# Mutations at an antibody interface with a DUF3870 domain-containing protein

The target was a DUF3870 domain-containing protein from Actinomycetota, possibly a single domain of it: MESVCINTYLFSGYARLPHDVSHQPVNARVGVVLEVDETGMIVGVSSTLLTELARDYLARLLCGRSVITERQEMESLVRRRYRGHSQGALIFALRRVFEAVDQSPIVIETQAP

The starting antibody Fv had a heavy chain (HC) and a light chain (LC), each numbered sequentially: VH: QVQLQESGPGLVKPSETLSLTCTVSGFSMSNYNLHWVRQAPGKGLEWLGVILIGGTTLYNTPFTSRLTISVDTSKNQFSLKLSSVTAADTAVYYCARGPGNAMDHWGQGTLVTVSS VL: EIVLTQSPDFQSVTPKEKVTITCRASQSVNKNLHWYQQKPDQSPKLLIKHATTLESGIPSRFSGSGSGTDFTLTINSLEAEDAATYYCQQYSSQQWTFGQGTKLEIK

A model of the two together, with the target as the first chain:
């Protein structure tokens, strides 16, 4: 059996949806999941957005960007381009992802001696 | 051992679609970014696009309307389609893989000539 | 749009000499700059990744330096087999680009 070599990290962040989203359970969350390589490049995006178009659109906005150096740019893109009711939740979910990245080997480079 | 091999027609008529396949062995495509790069005769390397580990495609800006990259994991293949070709699309086409943002293994390349 | 400019375009070199090739980016690419060797009628081969890291199996006479906008590939005792075209490649903001290439020939 060939062994699988995984060179990426998976990060997730969740935030509550606005109460007025009609097809969501009360207290439903929007999740954003990023697969990130050792350089901080986003190589995969998944989300709990309801439609395939919305999920794919978020991936096109974020894939290839750096979770290290492009955080404000990603938030700005979501704010300007994602005009749905979940916009605010997506931004907060992204910020939770960035917090998780800050506690990961990608940012906490090599362990102190 | 890691191998990538391009295949497809060497001659394509103007205005038609150039279609190439890269067959891989010795690694799992799900763990790598998969690129297409071309080189016009006597010229430098030109990046065309990539399909990222998660399935999202990114294209070099001038090709966004003409280029499609796709993967077939059951066949260990990923493919390039370039529509509406002209003589300017004559080149050697390479497939390559990359962990991260470099390209660590390349196919041998295949010449595609666009001519009547 | 980031442009990579290599210098020189062409260099005729003598074996055992030290050769230096430069790559300048129009904007900072941090350390996302990589070097490739392409021999005539062959596919490119990765030499140096992330500006300074030698790829496995590449002879130690090759080295890379730089960060930001100015990068250098050095061959510290040229061998005849090093006659090739060398390319730098960057990644930034969803785009991969190559320099125009530097051709080394043996005198």
């Amino acid at each position: 059996m060939e062994s699988v070599c995984i060179n990426t990290y998976l990060f997730s962040g969740y935030a509550r949806l606005p109460h007025d989203v009609s097809h969501q359970p009360v207290n439903a969350r929007v999740g954003v999941v990023l697969e990130v390589d050792e350089t901080g490049m986003i190589v995969g995006v998944s989300s709990t957005l309801l439609t395939e178009l919305a999920r794919d659109y978020l991936a096109r906005l974020l894939c290839g960007r750096s979770v290290i150096t492009e955080r404000q740019e990603m938030e700005s893109l979501v704010r300007r381009r994602y005009r749905g009711h979940s916009q605010g939740a997506l931004i907060f979910a992204l910020r939770r992802v960035f917090e998780a990245v800050d506690q990961s080997p990608i940012v906490i480079e090599t362990q102190a001696p | 051992q890691v191998q990538l091999q391009e295949s497809g027609p060497g001659l394509v008529k103007p205005s038609e679609t150039l279609s190439l396949t890269c067959t891989v062995s010795g690694f799992s495509m799900s763990n790598y970014n998969l690129h297409w790069v071309r080189q016009a005769p006597g010229k430098g390397l030109e990046w065309l696009g990539v399909i990222l580990i998660g399935g999202t495609t990114l294209y070099n800006t001038p090709f966004t309307s003409r280029l499609t990259i796709s993967v077939d994991t059951s066949k260990n293949q990923f493919s390039l389609k370039l529509s509406s070709v002209t003589a300017a699309d004559t080149a050697v086409y390479y497939c390559a893989r990359g962990p991260g943002n470099a390209m660590d293994h390349w196919g041998q390349g295949t010449l595609v000539t666009v001519s009547s | 749009e980031i442009v990579l400019t290599q210098s020189p375009d062409f260099q005729s070199v003598t074996p055992k000499e030290k050769v230096t090739i430069t790559c300048r980016a129009s904007q900072s690419v941090n350390k996302n700059l990589h070097w490739y060797q392409q021999k005539p009628d062959q596919s490119p081969k990765l030499l140096i990744k992330h500006a300074t890291t030698l790829e496995s199996g590449i002879p130690s006479r090759f080295s890379g330096s730089g960060s930001g906008t100015d990068f250098t590939l050095t061959i510290n005792s040229l061998e005849a087999e090093d006659a090739a075209t060398y390319y730098c490649q960057q990644y930034s903001s969803q785009q991969w680009t190559f320099g125009q290439g530097t051709k080394l020939e043996i005198k």

All structures and binding changes described here were computed predictions rather than experimental observations.

## The HC loops and the target surface around Val43

The first mutant changed HC threonine 56 to serine and HC glycine 100 to aspartate, and computed binding fell sharply. HC Thr56 had rested against target Cys63, while HC Gly100 had grazed target Asp37 and Met41. The mutant could not be placed reliably, perhaps because it lost a methyl group and brought an acid near target Asp37.

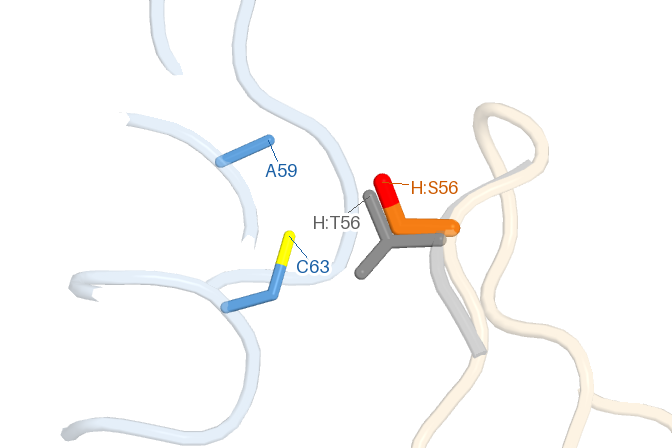
HC threonine 56 to serine, overlaid on the earlier pose near target Ala59 and Cys63, with the old side chain gray, the new one orange and target residues blue. The close-ups each come from a single predicted structure, whose polar contacts are dashed; the text follows the consensus of the predictions, so the two can differ.

Mutating HC glycine 26 to histidine, asparagine 31 to valine and leucine 58 to phenylalanine was predicted to weaken binding greatly. Of the original residues, only HC Asn31 had a firm contact, a hydrogen bond to the target Cys5 backbone. A valine side chain cannot supply that bond, but without a dependable structure the cause remained uncertain.

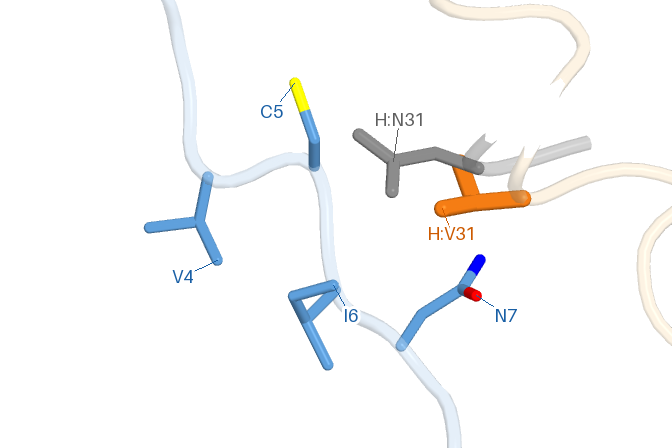
HC asparagine 31 to valine, beside target Val4 through Asn7.

HC phenylalanine 27 to leucine, leucine 52 to glutamate and threonine 56 to asparagine together gave a large predicted loss. No convincing complex emerged. HC Leu52 had lain against target Val43 and Cys63, a nonpolar patch where burying a carboxylate would probably be costly.

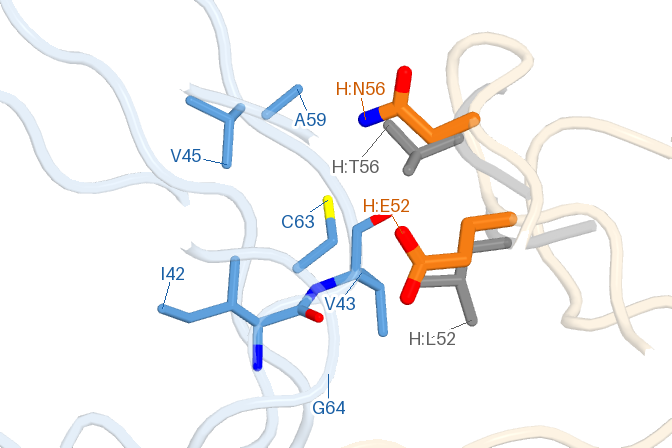
HC leucine 52 to glutamate and threonine 56 to asparagine, overlaid on the earlier pose near target Val43 and Cys63.

With HC asparagine 33 to histidine and threonine 56 to phenylalanine, computed binding rose sharply, and this mutant replaced the starting design as the current lead. HC Asn33 had scarcely reached the target, whereas histidine hydrogen-bonded to target Asp37 and leaned on Met41. HC Phe56 extended the contact with target Cys63 to the helical residues Ala59 and Arg60. Either ring, or both, may have filled unused space, outweighing a lost backbone bond between HC Gly54 and target Val43. Nearby, HC Asn31 switched partners from target Cys5 to Asn7.

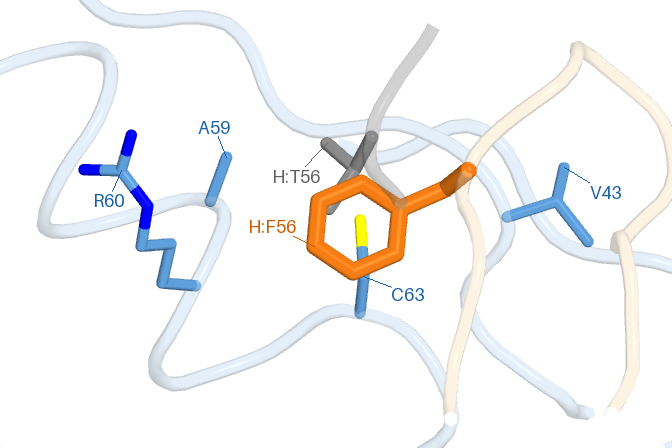
HC threonine 56 to phenylalanine, with target Val43, Ala59, Arg60 and Cys63.

## CDR-L3 and the HC contacts from target Cys5 to Cys63

Changing LC serine 93 to tryptophan and glutamine 94 to isoleucine was computed to be highly unfavorable against the current lead. LC Ser93 had hydrogen-bonded to target Glu70 and Glu73, and LC Gln94 to target Arg65 and the backbone of Arg60 and Cys63. The replacements still touched the target but made none of these bonds, suggesting that hydrophobic bulk was a poor substitute on this polar surface.

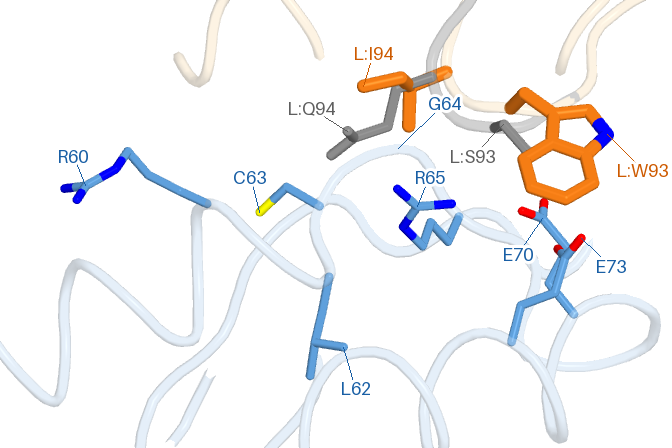
LC glutamine 94 to isoleucine and serine 93 to tryptophan, near target Arg60, Arg65, Glu70 and Glu73.

A mutant combining HC asparagine 31 to threonine, HC histidine 33 to tyrosine and LC asparagine 30 to glutamine showed a large predicted loss. HC Thr31 gave up the backbone bond to target Asn7, and LC Ser93 lost its bond to target Glu73. Yet HC Tyr33 still engaged target Asp37 and Met41, adding Val43, and LC Gln30 stayed on target Thr69, so the contacts explained the result only partly.

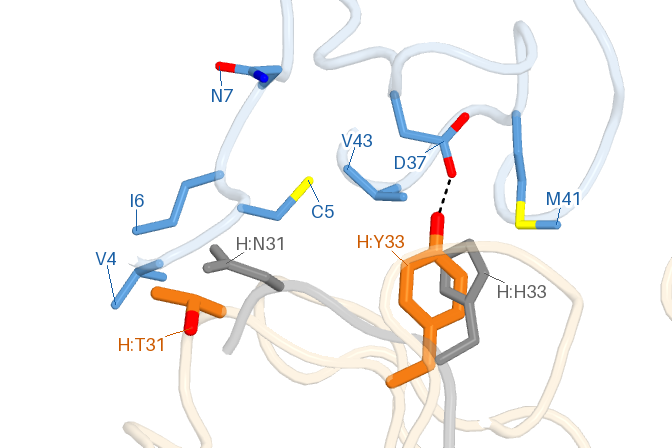
HC histidine 33 to tyrosine and asparagine 31 to threonine, with target Asn7, Asp37, Met41 and Val43.

HC phenylalanine 56 to alanine, paired with HC asparagine 101 to isoleucine, was predicted to weaken binding severely. The binding mode became uncertain. A methyl group could hardly span target Ala59, Arg60 and Cys63 as the ring had, although the mutation of HC Asn101, previously just brushing target Met41, may also have mattered.

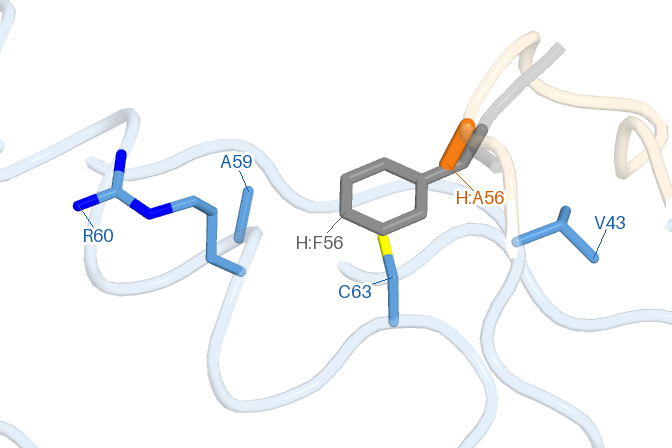
HC phenylalanine 56 to alanine, facing target Ala59, Arg60 and Cys63.

After mutation of HC asparagine 31 to tyrosine, HC phenylalanine 56 to methionine and LC serine 93 to tyrosine, computed binding dropped steeply. HC Tyr31 preserved the backbone bond to target Asn7, but HC Met56 reached only target Cys63, and LC Tyr93 lay against target Glu70 without serine's hydrogen bonds. LC Gln94 also lost its bond to target Arg60. Reduced helix coverage and lost polar contacts were both plausible causes.

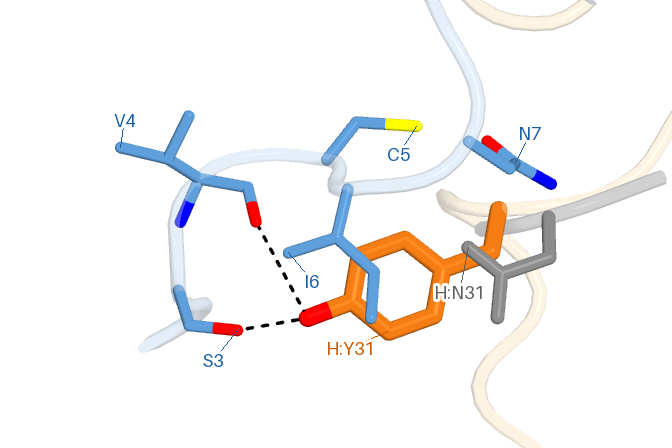
HC asparagine 31 to tyrosine, alongside target Ser3 through Asn7.

The pairing of HC asparagine 31 to glutamate with HC isoleucine 53 to tyrosine was computed to be strongly unfavorable. HC Tyr53 kept isoleucine's contacts with target Thr8 and Val43 and added hydrogen bonds to target Thr8 and Glu35, while HC Glu31 left target Asn7 and only skimmed Ser3. The added contacts brought no predicted benefit overall, possibly because the larger ring crowded this edge.

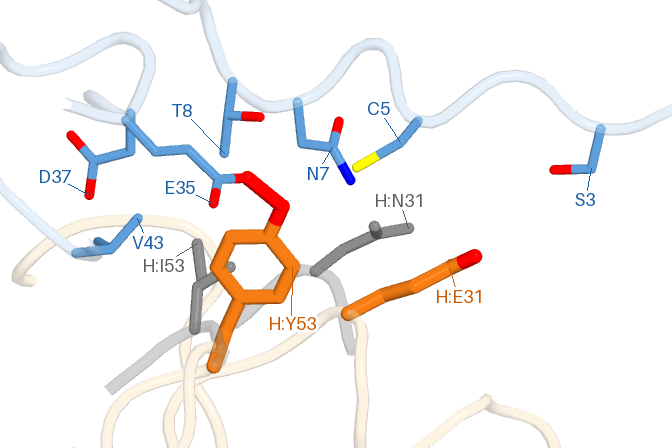
HC isoleucine 53 to tyrosine and asparagine 31 to glutamate, near target Ser3, Thr8, Glu35 and Val43.

HC isoleucine 53 to leucine and LC serine 93 to histidine produced a predicted loss, though a less severe one. Both new residues retained the earlier contacts, and histidine also settled against target Glu73. Apart from a lost backbone bond between HC Asn31 and target Asn7, the contacts offered little explanation.

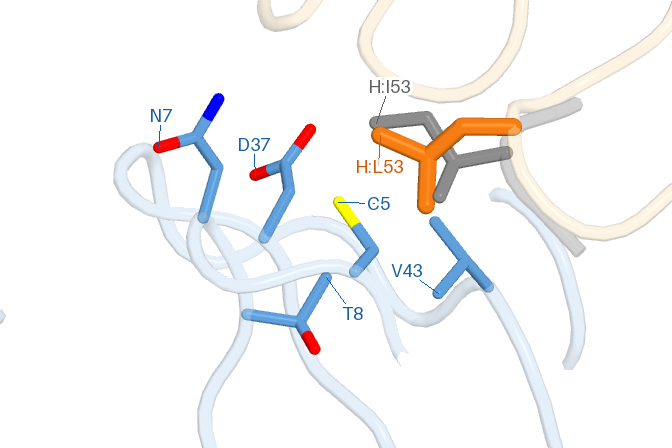
HC isoleucine 53 to leucine, with target Asn7, Thr8 and Val43.

## The charged surface around target Arg65

Reverting HC histidine 33 to asparagine while changing LC serine 93 to aspartate and LC glutamine 94 to arginine sent computed binding far down. HC Asn33 lacked histidine's bond to target Asp37. LC Asp93 formed a salt bridge with target Arg65 but sat near target Glu73, and LC Arg94 kept its bonds to the target backbone while approaching target Arg65. Repulsion between like charges probably compounded the lost HC contacts.

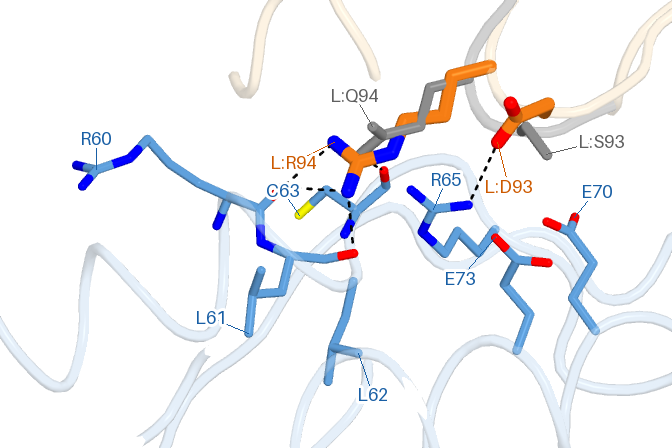
LC glutamine 94 to arginine and serine 93 to aspartate, near target Arg65, Glu70 and Glu73.

HC leucine 58 to phenylalanine, LC serine 93 to asparagine and LC glutamine 94 to arginine were together predicted to weaken binding. HC Phe58 met target Gly64 more fully than leucine had, and LC Asn93 bonded to target Arg65 instead of the glutamates. LC Arg94 added a bond to the target Leu61 backbone but again placed positive charge beside target Arg65, which may have outweighed the new contacts.

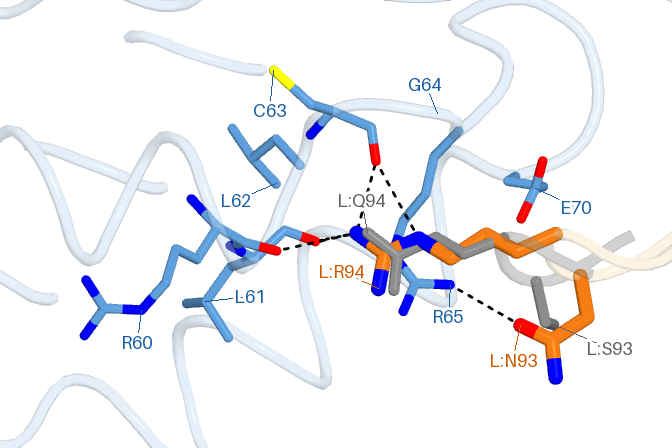
LC glutamine 94 to arginine and serine 93 to asparagine, with target Arg60 through Arg65 and Glu70.

## The rim and the helical patch at target Ala59 and Arg60

Mutating HC asparagine 31 to leucine, HC leucine 58 to isoleucine and LC asparagine 32 to proline left computed binding essentially unchanged, and the current lead was retained. HC Leu31 lay along target Cys5, Ile6 and Asn7 and kept the backbone bond to the last, suggesting that an amide side chain was dispensable there. The other mutated positions had little target contact before or after.

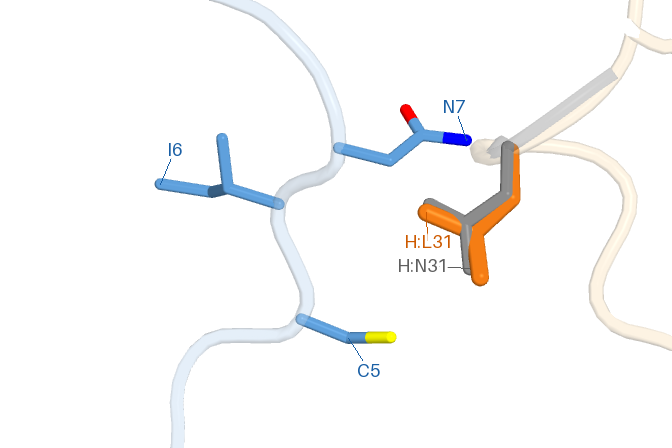
HC asparagine 31 to leucine, beside target Cys5, Ile6 and Asn7.

For HC asparagine 31 to phenylalanine, HC phenylalanine 56 to lysine and LC asparagine 30 to leucine, the predicted loss was large. No trustworthy arrangement of the complex was found. HC Lys56 removed the aromatic face and would have brought positive charge toward target Arg60, a likely but unisolated cause.

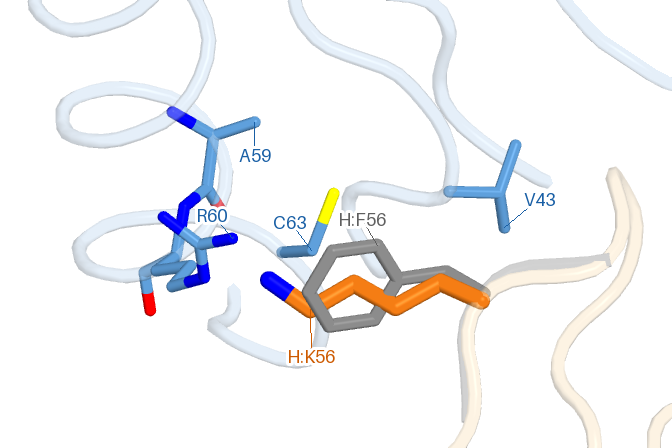
HC phenylalanine 56 to lysine, overlaid on the earlier pose near target Ala59, Arg60 and Cys63.

The combination of HC leucine 52 to tyrosine, HC phenylalanine 56 to arginine and LC asparagine 32 to glutamine was computed to be very unfavorable. Its placement on the target was unresolved. HC Arg56 may have repelled target Arg60, and HC Tyr52 may have been too large for leucine's place against target Val43.

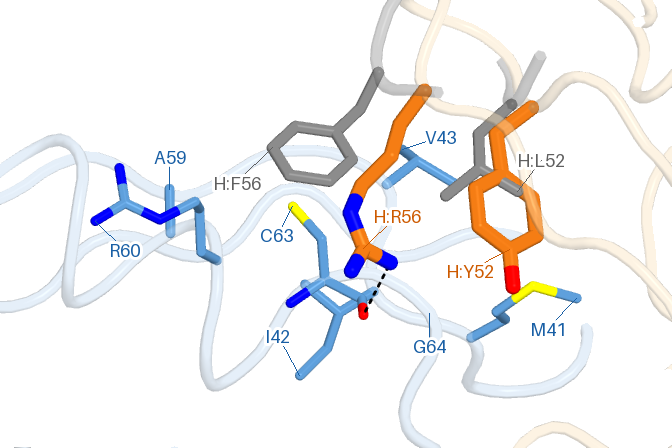
HC phenylalanine 56 to arginine and leucine 52 to tyrosine, with target Val43, Arg60 and Cys63.

## LC position 91 and the target loop from Gly64 to Ser66

HC asparagine 31 to glutamate, LC tyrosine 91 to tryptophan and LC serine 93 to asparagine were predicted to strengthen binding, and all were carried forward in the current lead. LC Trp91 gave up tyrosine's hydrogen bonds to target Ser66 and Glu70, but kept the bond to the Gly64 backbone and spread beyond Met41 and Gly64 onto Arg65 and Ser66. LC Asn93 exchanged a bond to target Glu73 for one to Arg65, HC Glu31 moved from target Asn7 to Cys5, and HC Asn101 gained a bond to target Thr39. Because HC Glu31 and LC Asn93 had each appeared in unfavorable mutants, the broader indole was a plausible contributor, although it was never tested alone.

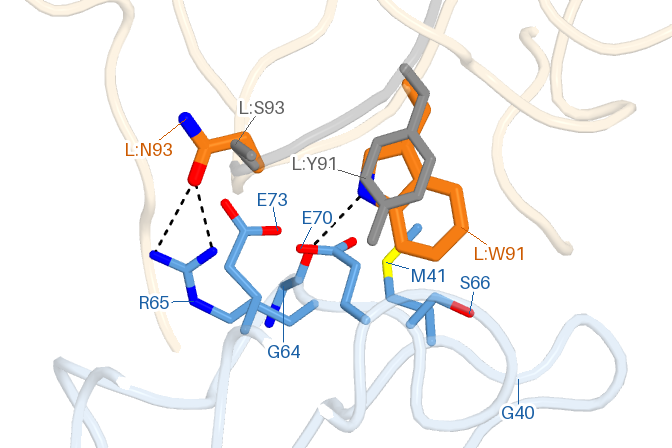
LC tyrosine 91 to tryptophan and serine 93 to asparagine, near target Met41, Gly64, Arg65, Ser66 and Glu70.

With HC glycine 100 to leucine, LC asparagine 30 to tyrosine and LC tryptophan 91 to phenylalanine, computed binding fell far below that of the current lead. LC Phe91 no longer covered target Arg65 and Ser66 and had no side-chain donor for Gly64. HC Leu100 pressed against target Asp37, Glu38 and Thr39, and the antibody shifted, separating HC Leu52 from target Val43 and HC Ile53 from target Thr8. Bulk in place of glycine may have forced that movement.

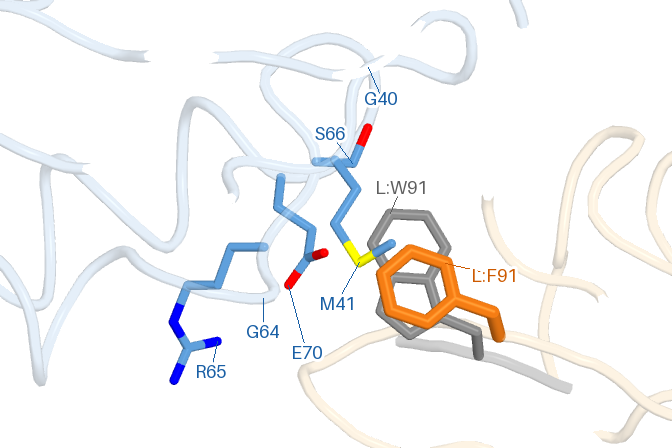
LC tryptophan 91 to phenylalanine, with target Met41, Gly64, Arg65 and Ser66.

Returning HC histidine 33 to asparagine and LC tryptophan 91 to tyrosine caused a large predicted loss. HC Asn33 only grazed target Asp37 and Met41. LC Tyr91 bonded to target Gly64 and Glu70 but no longer lay over Met41, Arg65 or Ser66. Both reversions thus withdrew contact from target Met41, consistent with a shared role in enclosing it.

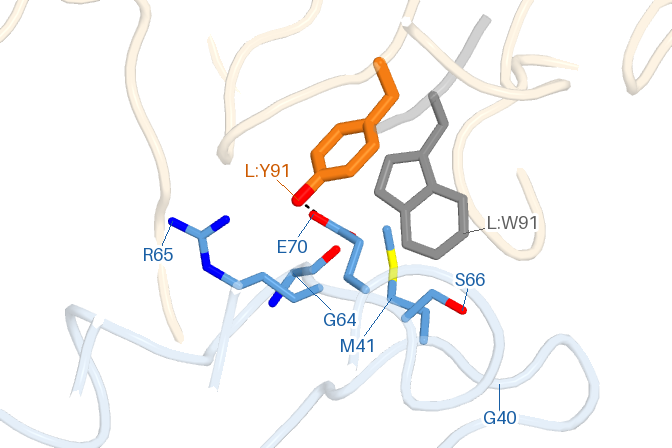
LC tryptophan 91 to tyrosine, near target Met41, Gly64 and Glu70.

## The interface as a whole

The best design carried HC Glu31, His33 and Phe56 with LC Trp91 and Asn93. Its interface was modelled with confidence, and it was predicted to bind far more strongly than the starting antibody.

Its sequence was: VH: QVQLQESGPGLVKPSETLSLTCTVSGFSMSEYHLHWVRQAPGKGLEWLGVILIGGFTLYNTPFTSRLTISVDTSKNQFSLKLSSVTAADTAVYYCARGPGNAMDHWGQGTLVTVSS VL: EIVLTQSPDFQSVTPKEKVTITCRASQSVNKNLHWYQQKPDQSPKLLIKHATTLESGIPSRFSGSGSGTDFTLTINSLEAEDAATYYCQQWSNQQWTFGQGTKLEIK

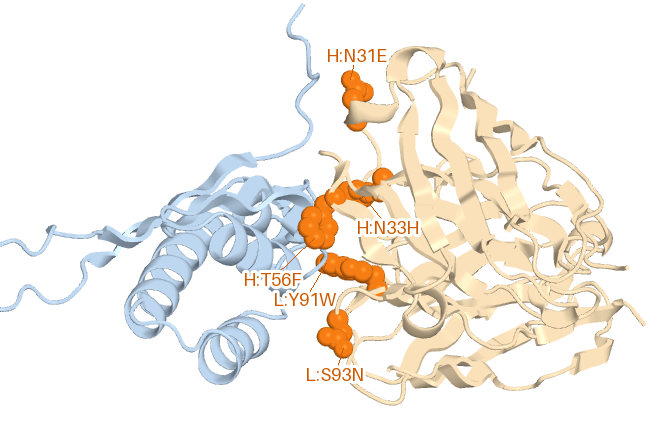
The final complex, with the target pale blue, the binder pale orange and side chains differing from the start shown as orange spheres.

Because mutations always came in groups, preferences at single positions remained inferences. The predictions favored nonpolar coverage of the target strand bearing Met41 and Val43, supplied by aliphatic HC Leu52 and Ile53 and aromatic LC Trp96. They also favored histidine at HC 33 to engage target Asp37 and Met41, phenylalanine at HC 56 across target Ala59, Arg60 and Cys63, and tryptophan at LC 91 to cover target Met41 and bond to the Gly64 backbone. Around target Arg65 and Glu70, they favored neutral hydrogen-bonding residues such as LC Asn93 and Gln94, whereas HC 31 appeared more permissive.

The predictions argued against small or positively charged residues at HC 56, charge or extra bulk at HC 52, replacement of HC Gly100, aromatic or acidic residues at LC 93, and arginine or isoleucine at LC 94.